# Mutating a nanobody against a bacterial restriction endonuclease

The surface this nanobody covers, on a bacterial restriction endonuclease, is made of helices and neighbouring strands, with aromatic and aliphatic side chains set among polar ones. All structures and binding effects described here come from computation, not measurement.

Target sequence: MYQLTSRKFEELVARLFSDHGFDVELTRASRDGGYDILAKLNNPATSFMALVECKKYSPENREGVEIVRGLYGVTEMKGANQGLVVTSSFFTRGAVEETARIGSKLGLKDYDALTMWLQAYVQDGTNNT

Starting nanobody: QVQLVESGGGSVQAGGSLRLSCAASGYPLSVYAVGWFRQAPGKEREGVAALLNLAGGTYYADSVKGRFTVSLDNAKNTVYLQMNSLKPEDTALYYCAAGRNANPFFDPSAAGLYWGQGTQVTVSA

The predicted pose of the binder on its target:
């Protein structure tokens, strides 16, 4: 995880979403409004859209409240159902507490969550969604 | 081996509440999709509520919105369904289910979930 380039990390996260039934688009530039991945649930019974921000940092660099607030703002501006911050590191207590106040509109996935994603993915043993 | 075990079912009068639990072993419920289905006698199984942990938050069938709440205790690897303001129409066998693909919660004919054995909920008028 920590040895991937930032782009390869984004591609890994996008692949996990795609394999879980989401229709995903990777952005090409940060000027697309401060997110890296657009994930839509591809089920005609619901229209769900998530904006995913990927942060590849070393374990000693924790993600702070500013990332949470920034993505929440973009999520509201784009009319998305959820913003999701995914990091190869961890979040500060302030970031976790701020996300709890925002509620379902924002989610956090740290290194431990990503490890669990990979373990569960391998355990399922499936090739596709 | 993945095992999902439901509990908390029973009989209750209309307007009452029940809380269902589903404890999992061999599969982490906090990672992908986990939630609840129900099947009344003579009817097809239907999705009731789900946590879309990868992204999506929560899903509720229209018939239960505002009355039912799904939640997860990650430390116990247990998903709950809090059912309030119960109606006779809520009488069914309730199943928990989990899997990496979220689509089966919206299309009960779709495959790809691990299933529990079910717990009966009976709501009397």
């Amino acid at each position: 995880m920590y040895q991937l380039t930032s782009r390869k990390f984004e591609e890994l996260v996008a692949r996990l979403f795609s394999d879980h039934g989401f229709d995903v688009e990777l952005t090409r530039a940060s000027r697309d409004g401060g997110y890296d991945i657009l994930a839509k649930l591809n089920n005609p019974a619901t229209s769900f859209m998530a904006l995913v921000e990927c942060k590849k940092y070393s374990p000693e660099n924790r993600e702070g409240v500013e990332i949470v607030r920034g993505l929440y703002g973009v999520t509201e501006m784009k009319g998305a159902n959820q913003g999701l911050v995914v990091t190869s590191s961890f979040f500060t207590r302030g970031a976790v507490e701020e996300t709890a106040r925002i509620g379902s509109k924002l989610g956090l996935k740290d290194y431990d969550a990503l490890t669990m994603w990979l373990q569960a993915y391998v355990q399922d043993g499936t090739n596709n969604t | 081996q993945v095992q999902l075990v439901e509990s908390g079912g029973g009989s209750v009068q209309a307007g009452g509440s029940l809380r269902l639990s589903c404890a999992a072993s061999g599969y982490p419920l906090s990672v992908y999709a986990v939630g609840w289905f129900r099947q009344a006698p003579g009817k097809e199984r239907e999705g009731v509520a789900a946590l879309l942990n990868l992204a999506g938050g929560t899903y509720y069938a229209d018939s239960v919105k505002g009355r039912f709440t799904v939640s997860l205790d990650n430390a116990k690897n247990t998903v709950y369904l809090q059912m309030n303001s119960l109606k006779p129409e809520d009488t069914a066998l309730y199943y928990c289910a989990a899997g990496r693909n979220a689509n089966p919660f919206f299309d009960p004919s779709a495959a790809g979930l691990y299933w529990g054995q079910g717990t009966q909920v009976t709501v009397s008028a």

Numbering is sequential along each chain, without an antibody numbering scheme. Every mutation is in the nanobody, and each mutant is compared with the parent, the best design so far.

## 1. Position 30

Q: Should I expect serine 30 to glycine to boost binding?

A: No, expect a decline. Ser30, in CDR1, only grazes target Met116, yet the mutant has no reliable pose. Glycine may make the loop too flexible.

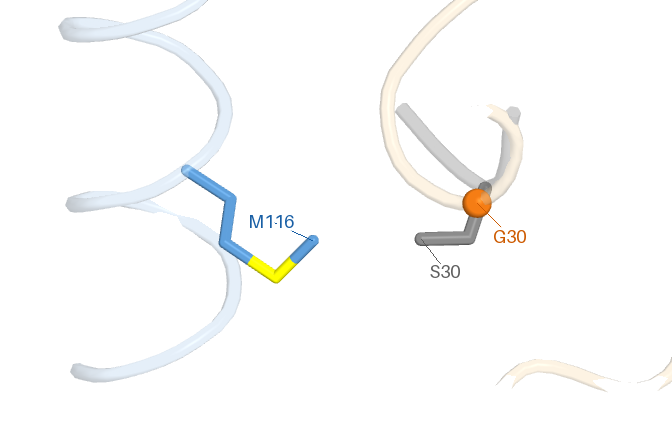
Serine 30 to glycine, overlaid on the parent's pose near Met116, with the old side chain gray, the new orange and target residues blue. Only one of the repeated predictions is pictured each time, with dashes for its possible hydrogen bonds; the text counts only contacts that most of the models share.

## 2. Position 106

Q: Phenylalanine 106 to isoleucine: keep or toss, binding-wise?

A: Toss; predicted binding worsens. In CDR3, Phe106 rests against target Leu41, Asn43, Ala45 and Thr46. The mutant cannot be placed confidently, perhaps because isoleucine, branching close to the backbone, fits this patch poorly.

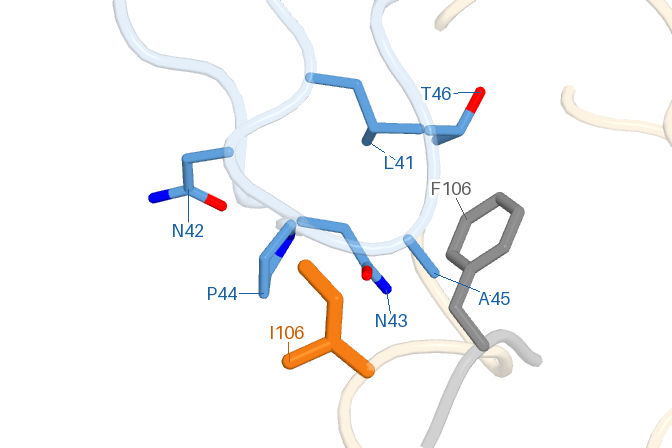
Phenylalanine 106 to isoleucine, overlaid on the parent's pose beside target Leu41 through Thr46.

## 3. Position 33

Q: What would you expect alanine 33 to asparagine to do to binding strength?

A: Probably weaken it. Ala33, in CDR1, has no consistent contact with the target, so contacts do not explain why the mutant's pose becomes uncertain.

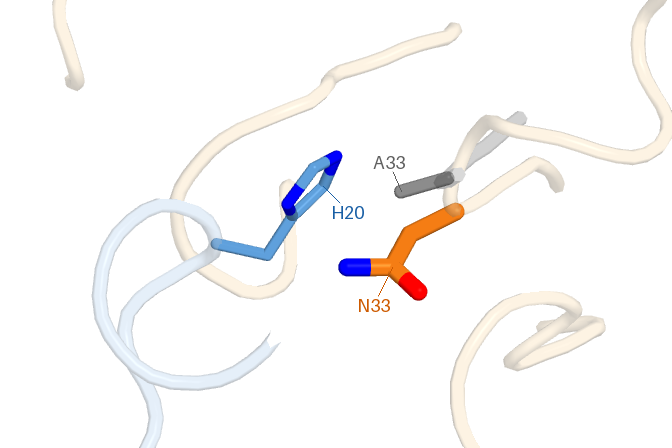
Alanine 33 to asparagine, with target His20.

## 4. Position 31

Q: Does valine 31 to threonine favour or disfavour binding?

A: It is predicted to disfavour binding. Val31, in CDR1, lies against target Met116, Trp117 and Ala120. Threonine leaves no dependable pose; its hydroxyl probably suits this greasy patch less than valine's methyl.

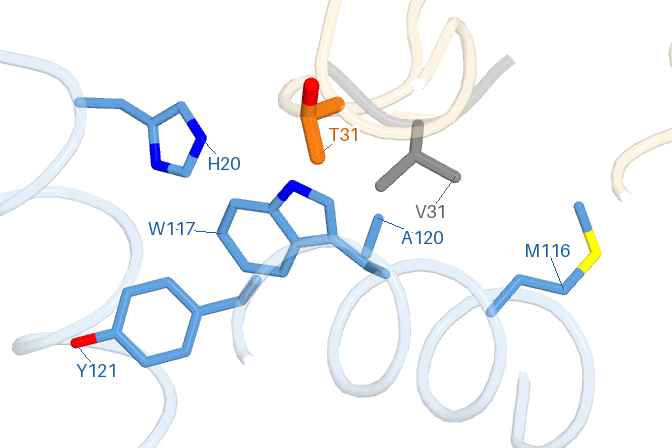
Valine 31 to threonine, near target Met116, Trp117 and Ala120.

## 5. Position 30

Q: Does serine 30 to glutamate damage binding?

A: It doesn't; predicted binding is about the same. The longer side chain makes fuller contact with target Met116, while nanobody Pro28 loses target Ala120. The two effects may cancel, and the starting design remains the parent.

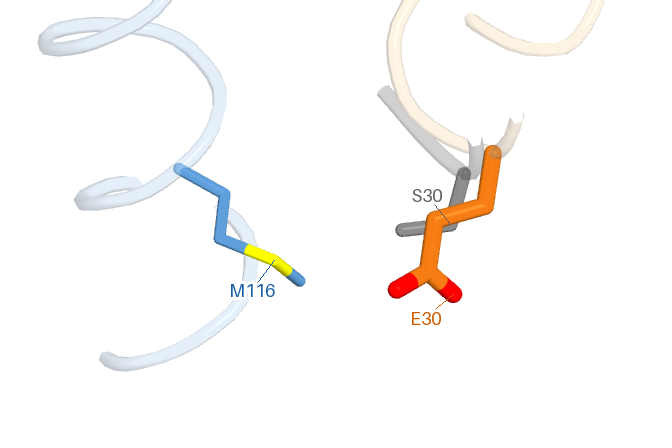
Serine 30 to glutamate, beside target Met116.

## 6. Position 102

Q: Should I expect alanine 102 to glycine to boost binding?

A: No, a decline is likely. Ala102, in CDR3, just brushes target His20 and Leu41. Without its methyl there is no convincing pose, possibly because the loop loosens.

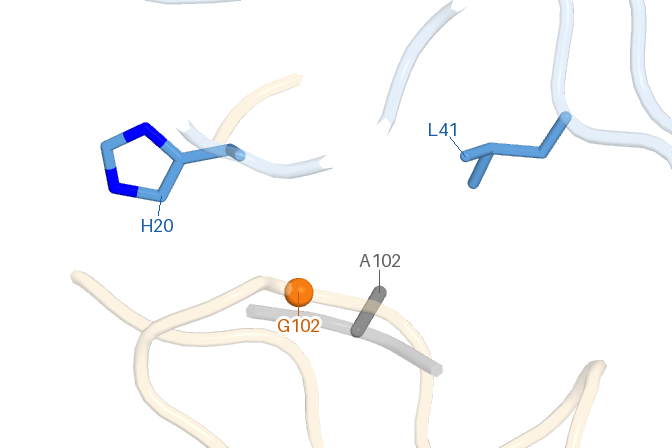
Alanine 102 to glycine, near target His20 and Leu41.

## 7. Positions 54, 56 and 101

Q: Leucine 54 to isoleucine, glycine 56 to aspartate and asparagine 101 to arginine: keep or toss?

A: Keep; predicted binding improves, and this mutant becomes the parent. In CDR2, Ile54 retains leucine's contacts with target Phe17, His20, Phe22 and Trp117 and adds Leu16. Asp56 preserves a backbone hydrogen bond to target Gln82, meets Leu84 and Gly107, and forms a salt bridge with Lys109.

In CDR3, Asn101 scarcely reached target His20 and Gly21, whereas Arg101 lies against His20 and hydrogen-bonds to the Asp19 backbone. Nanobody Tyr59 gains target Thr46, while CDR1 loses contacts with target His20, Ala120 and Gln123. The charge pairing and added packing plausibly help, but no single mutation can take the credit.

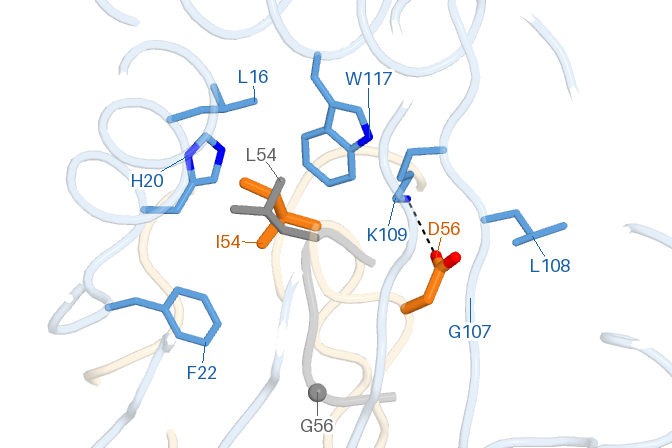
Leucine 54 to isoleucine and glycine 56 to aspartate, with target Leu16, His20, Phe22, Lys109 and Trp117.

## 8. Position 101

Q: What would you expect arginine 101 to valine to do to binding?

A: Probably weaken it greatly. No trustworthy pose remains. Valine is short and its side chain cannot donate a hydrogen bond, so it presumably cannot replace arginine's hold on target Asp19 and His20.

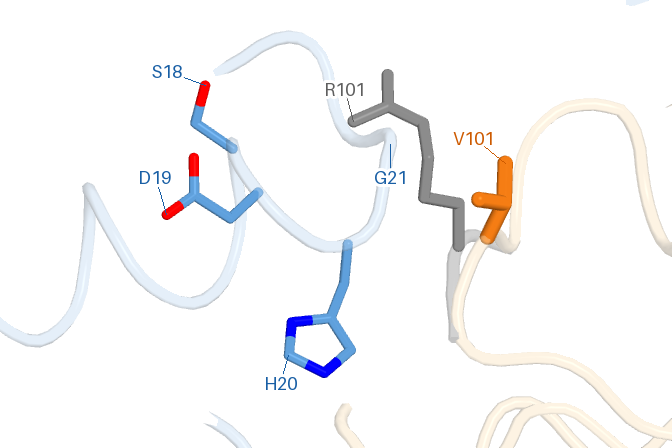
Arginine 101 to valine, near target Asp19 and His20.

## 9. Position 103

Q: Does asparagine 103 to aspartate favour or disfavour binding?

A: It favours binding in the prediction and is carried forward. Both residues sit against target Gly21 from CDR3, and nanobody Ala55 picks up target Phe17. The contacts show no direct role for the new charge.

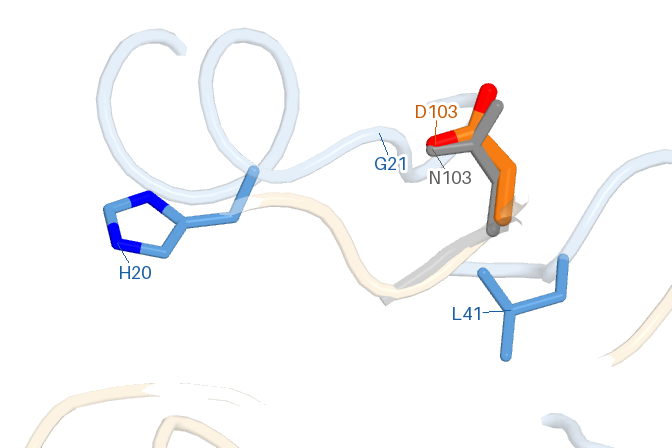
Asparagine 103 to aspartate, with target His20, Gly21 and Leu41.

## 10. Position 33

Q: Does alanine 33 to asparagine damage binding in the current parent?

A: It doesn't; predicted binding improves, and Asn33 stays. Where alanine had no steady contact, asparagine lightly touches target Trp117. Nanobody Arg100 gains target Ala120, while CDR2 gives up contacts with target Leu16, Phe48 and Trp117. These shifts do not clearly explain the gain. The same mutation hurt in mutant 3, so its effect appears to depend on the surrounding sequence.

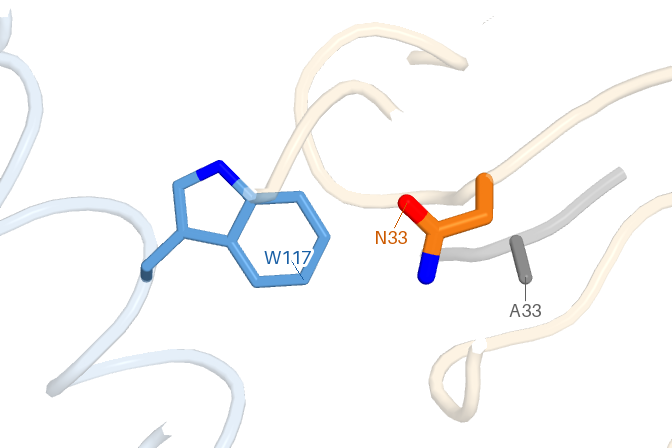
Alanine 33 to asparagine, beside target Trp117.

## 11. Positions 31, 53 and 101

Q: Should I expect valine 31 to phenylalanine, asparagine 53 to tryptophan and arginine 101 to threonine to boost binding?

A: No, expect a steep decline, with no credible pose. In the parent, Val31 contacts target Met116 and Ala120, the Asn53 backbone bonds to target Lys109, and Arg101 holds target Asp19 and His20. The new rings may crowd the interface, and losing arginine could suffice, as in mutant 8, but the effects cannot be separated.

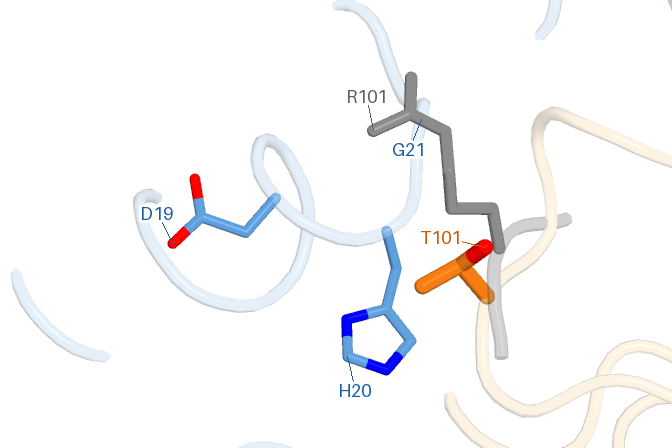
Arginine 101 to threonine, near target Asp19, His20 and Gly21.

## 12. Positions 30, 54 and 56

Q: Serine 30 to tryptophan, isoleucine 54 to valine and aspartate 56 to asparagine: keep or toss?

A: Toss; predicted binding worsens sharply and the pose is unresolved. Tryptophan adds bulk where serine skimmed target Met116 and Trp117. Valine offers less to the aromatic cluster around target Phe17, and neutral asparagine cannot form a salt bridge with target Lys109. Any of these could contribute.

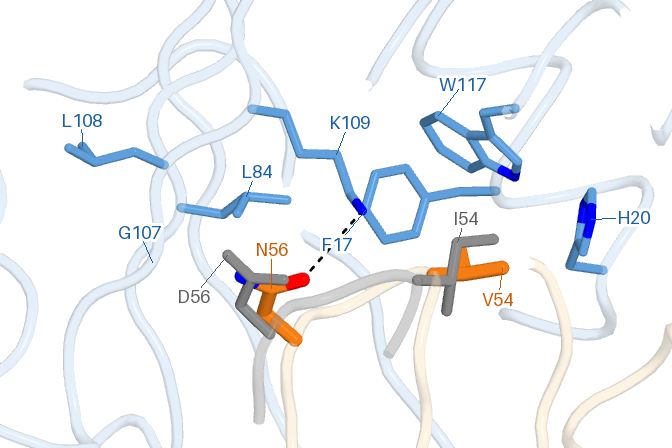
Isoleucine 54 to valine and aspartate 56 to asparagine, with target Phe17, His20, Lys109 and Trp117.

## 13. Position 59

Q: What would you expect tyrosine 59 to serine to do to binding?

A: Probably weaken it. The CDR2 tyrosine leans on target Thr46, while serine only grazes target Phe48. Nanobody Ala55 regains Phe48 and Arg100 trades target Ala120 for Tyr121, apparently without making up for the missing ring.

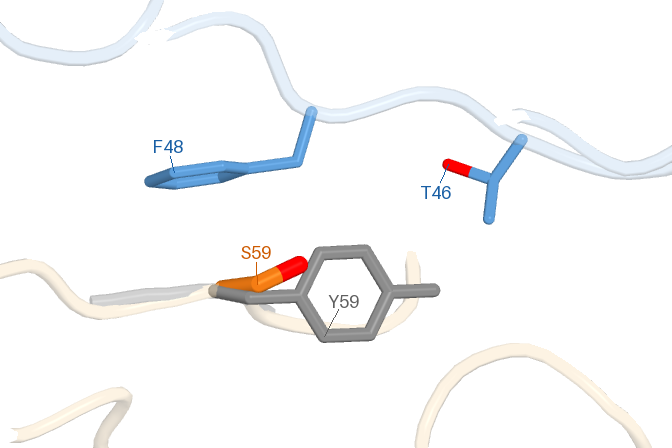
Tyrosine 59 to serine, near target Thr46 and Phe48.

## 14. Position 54

Q: Does isoleucine 54 to arginine favour or disfavour binding?

A: It strongly disfavours predicted binding, leaving no reliable pose. Ile54 nestles among target Phe17, His20, Phe22 and Trp117. Burying a long, charged side chain there, close to target Lys109, is probably costly.

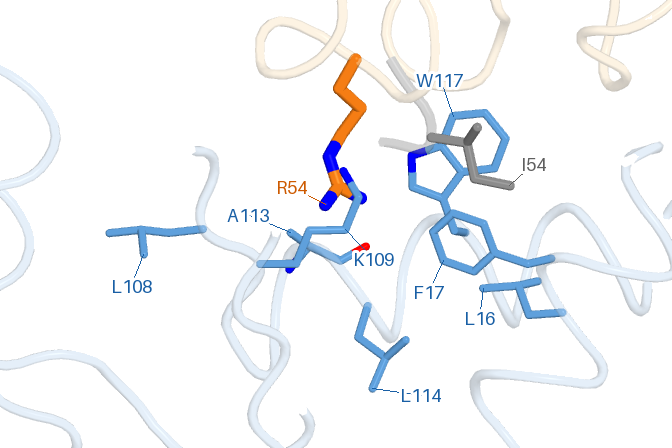
Isoleucine 54 to arginine, overlaid on the parent's pose near target Phe17, Lys109 and Trp117.

## 15. Position 106

Q: Does phenylalanine 106 to leucine damage binding?

A: It doesn't; predicted binding improves, giving a new parent. Leu106 keeps the contacts with target Leu41, Thr46 and Phe48 and the backbone hydrogen bond to Asn43, while exchanging packing against Asn43 for Ser47. Leucine, like phenylalanine, branches farther out than isoleucine, which may explain the contrast with mutant 2, although the parents differ.

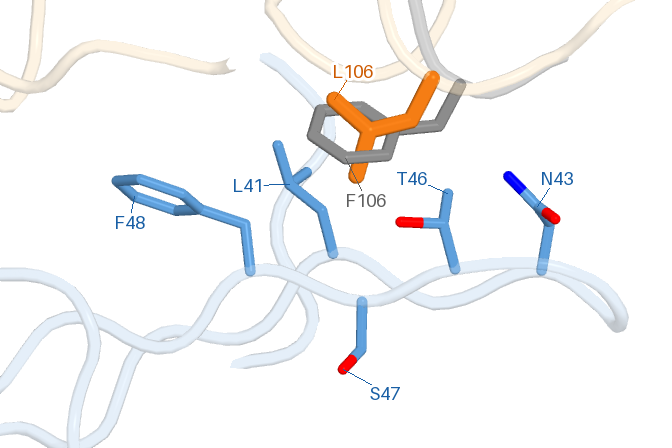
Phenylalanine 106 to leucine, with target Leu41, Asn43, Thr46, Ser47 and Phe48.

## 16. Position 103

Q: Should I expect aspartate 103 to leucine to boost binding?

A: No, expect a large decline. The contact shifts from target Gly21 to Leu41. Nanobody Leu106 loses target Ser47, though Val31 gains target Trp117. A small polar residue may hold this loop in better register than a greasy one.

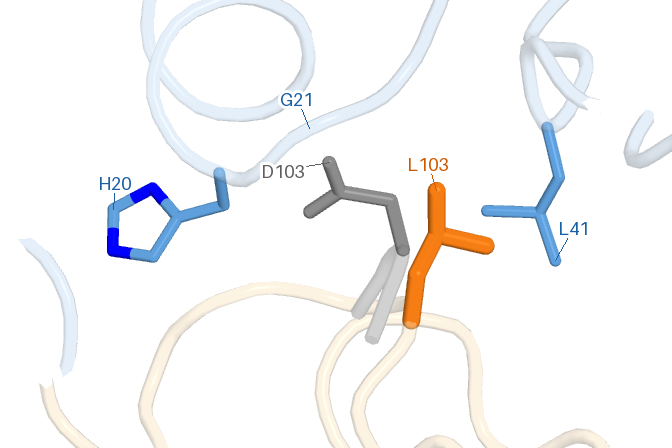
Aspartate 103 to leucine, with target His20, Gly21 and Leu41.

## The resulting design

Mutant 15 is the best overall, carrying Asn33, Ile54, Asp56, Arg101, Asp103 and Leu106. Its modelled interface is confident, and its predicted binding is far better than the starting design's.

Final nanobody: QVQLVESGGGSVQAGGSLRLSCAASGYPLSVYNVGWFRQAPGKEREGVAALLNIADGTYYADSVKGRFTVSLDNAKNTVYLQMNSLKPEDTALYYCAAGRRADPFLDPSAAGLYWGQGTQVTVSA

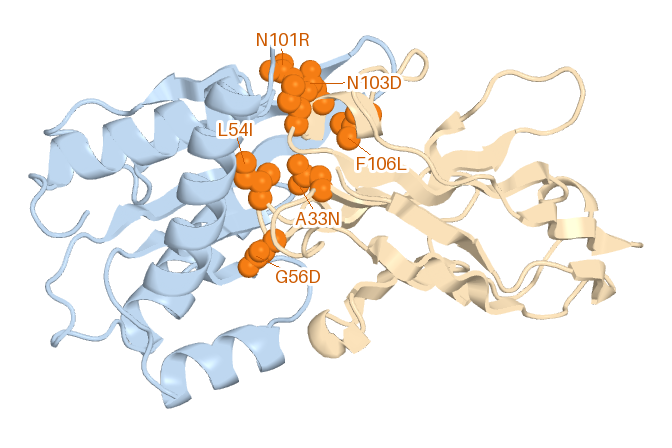
The final complex, with the target pale blue, the nanobody pale orange and the changed side chains as orange spheres.

## What this target wants

The predictions favour hydrophobic side chains of the right shape at three nanobody positions: Val31 on target Met116 and Ala120, Ile54 among target Phe17, His20, Phe22 and Trp117, and Leu106 on the strands bearing target Leu41 and Phe48.

Around these, they favour charged side chains with partners. Asp56 pairs with target Lys109, Arg100 pairs with target Asp124, and Arg101 reaches the target's Asp19 backbone. Nanobody Asp103 beside target Gly21 and tyrosine at 59 are also preferred, while Asn33 helps only in the later parent.

The predictions argue against glycine at 30 or 102, threonine at 31, arginine at 54, serine at 59, short branched residues at 101, leucine at 103 and, at least in the starting design, isoleucine at 106.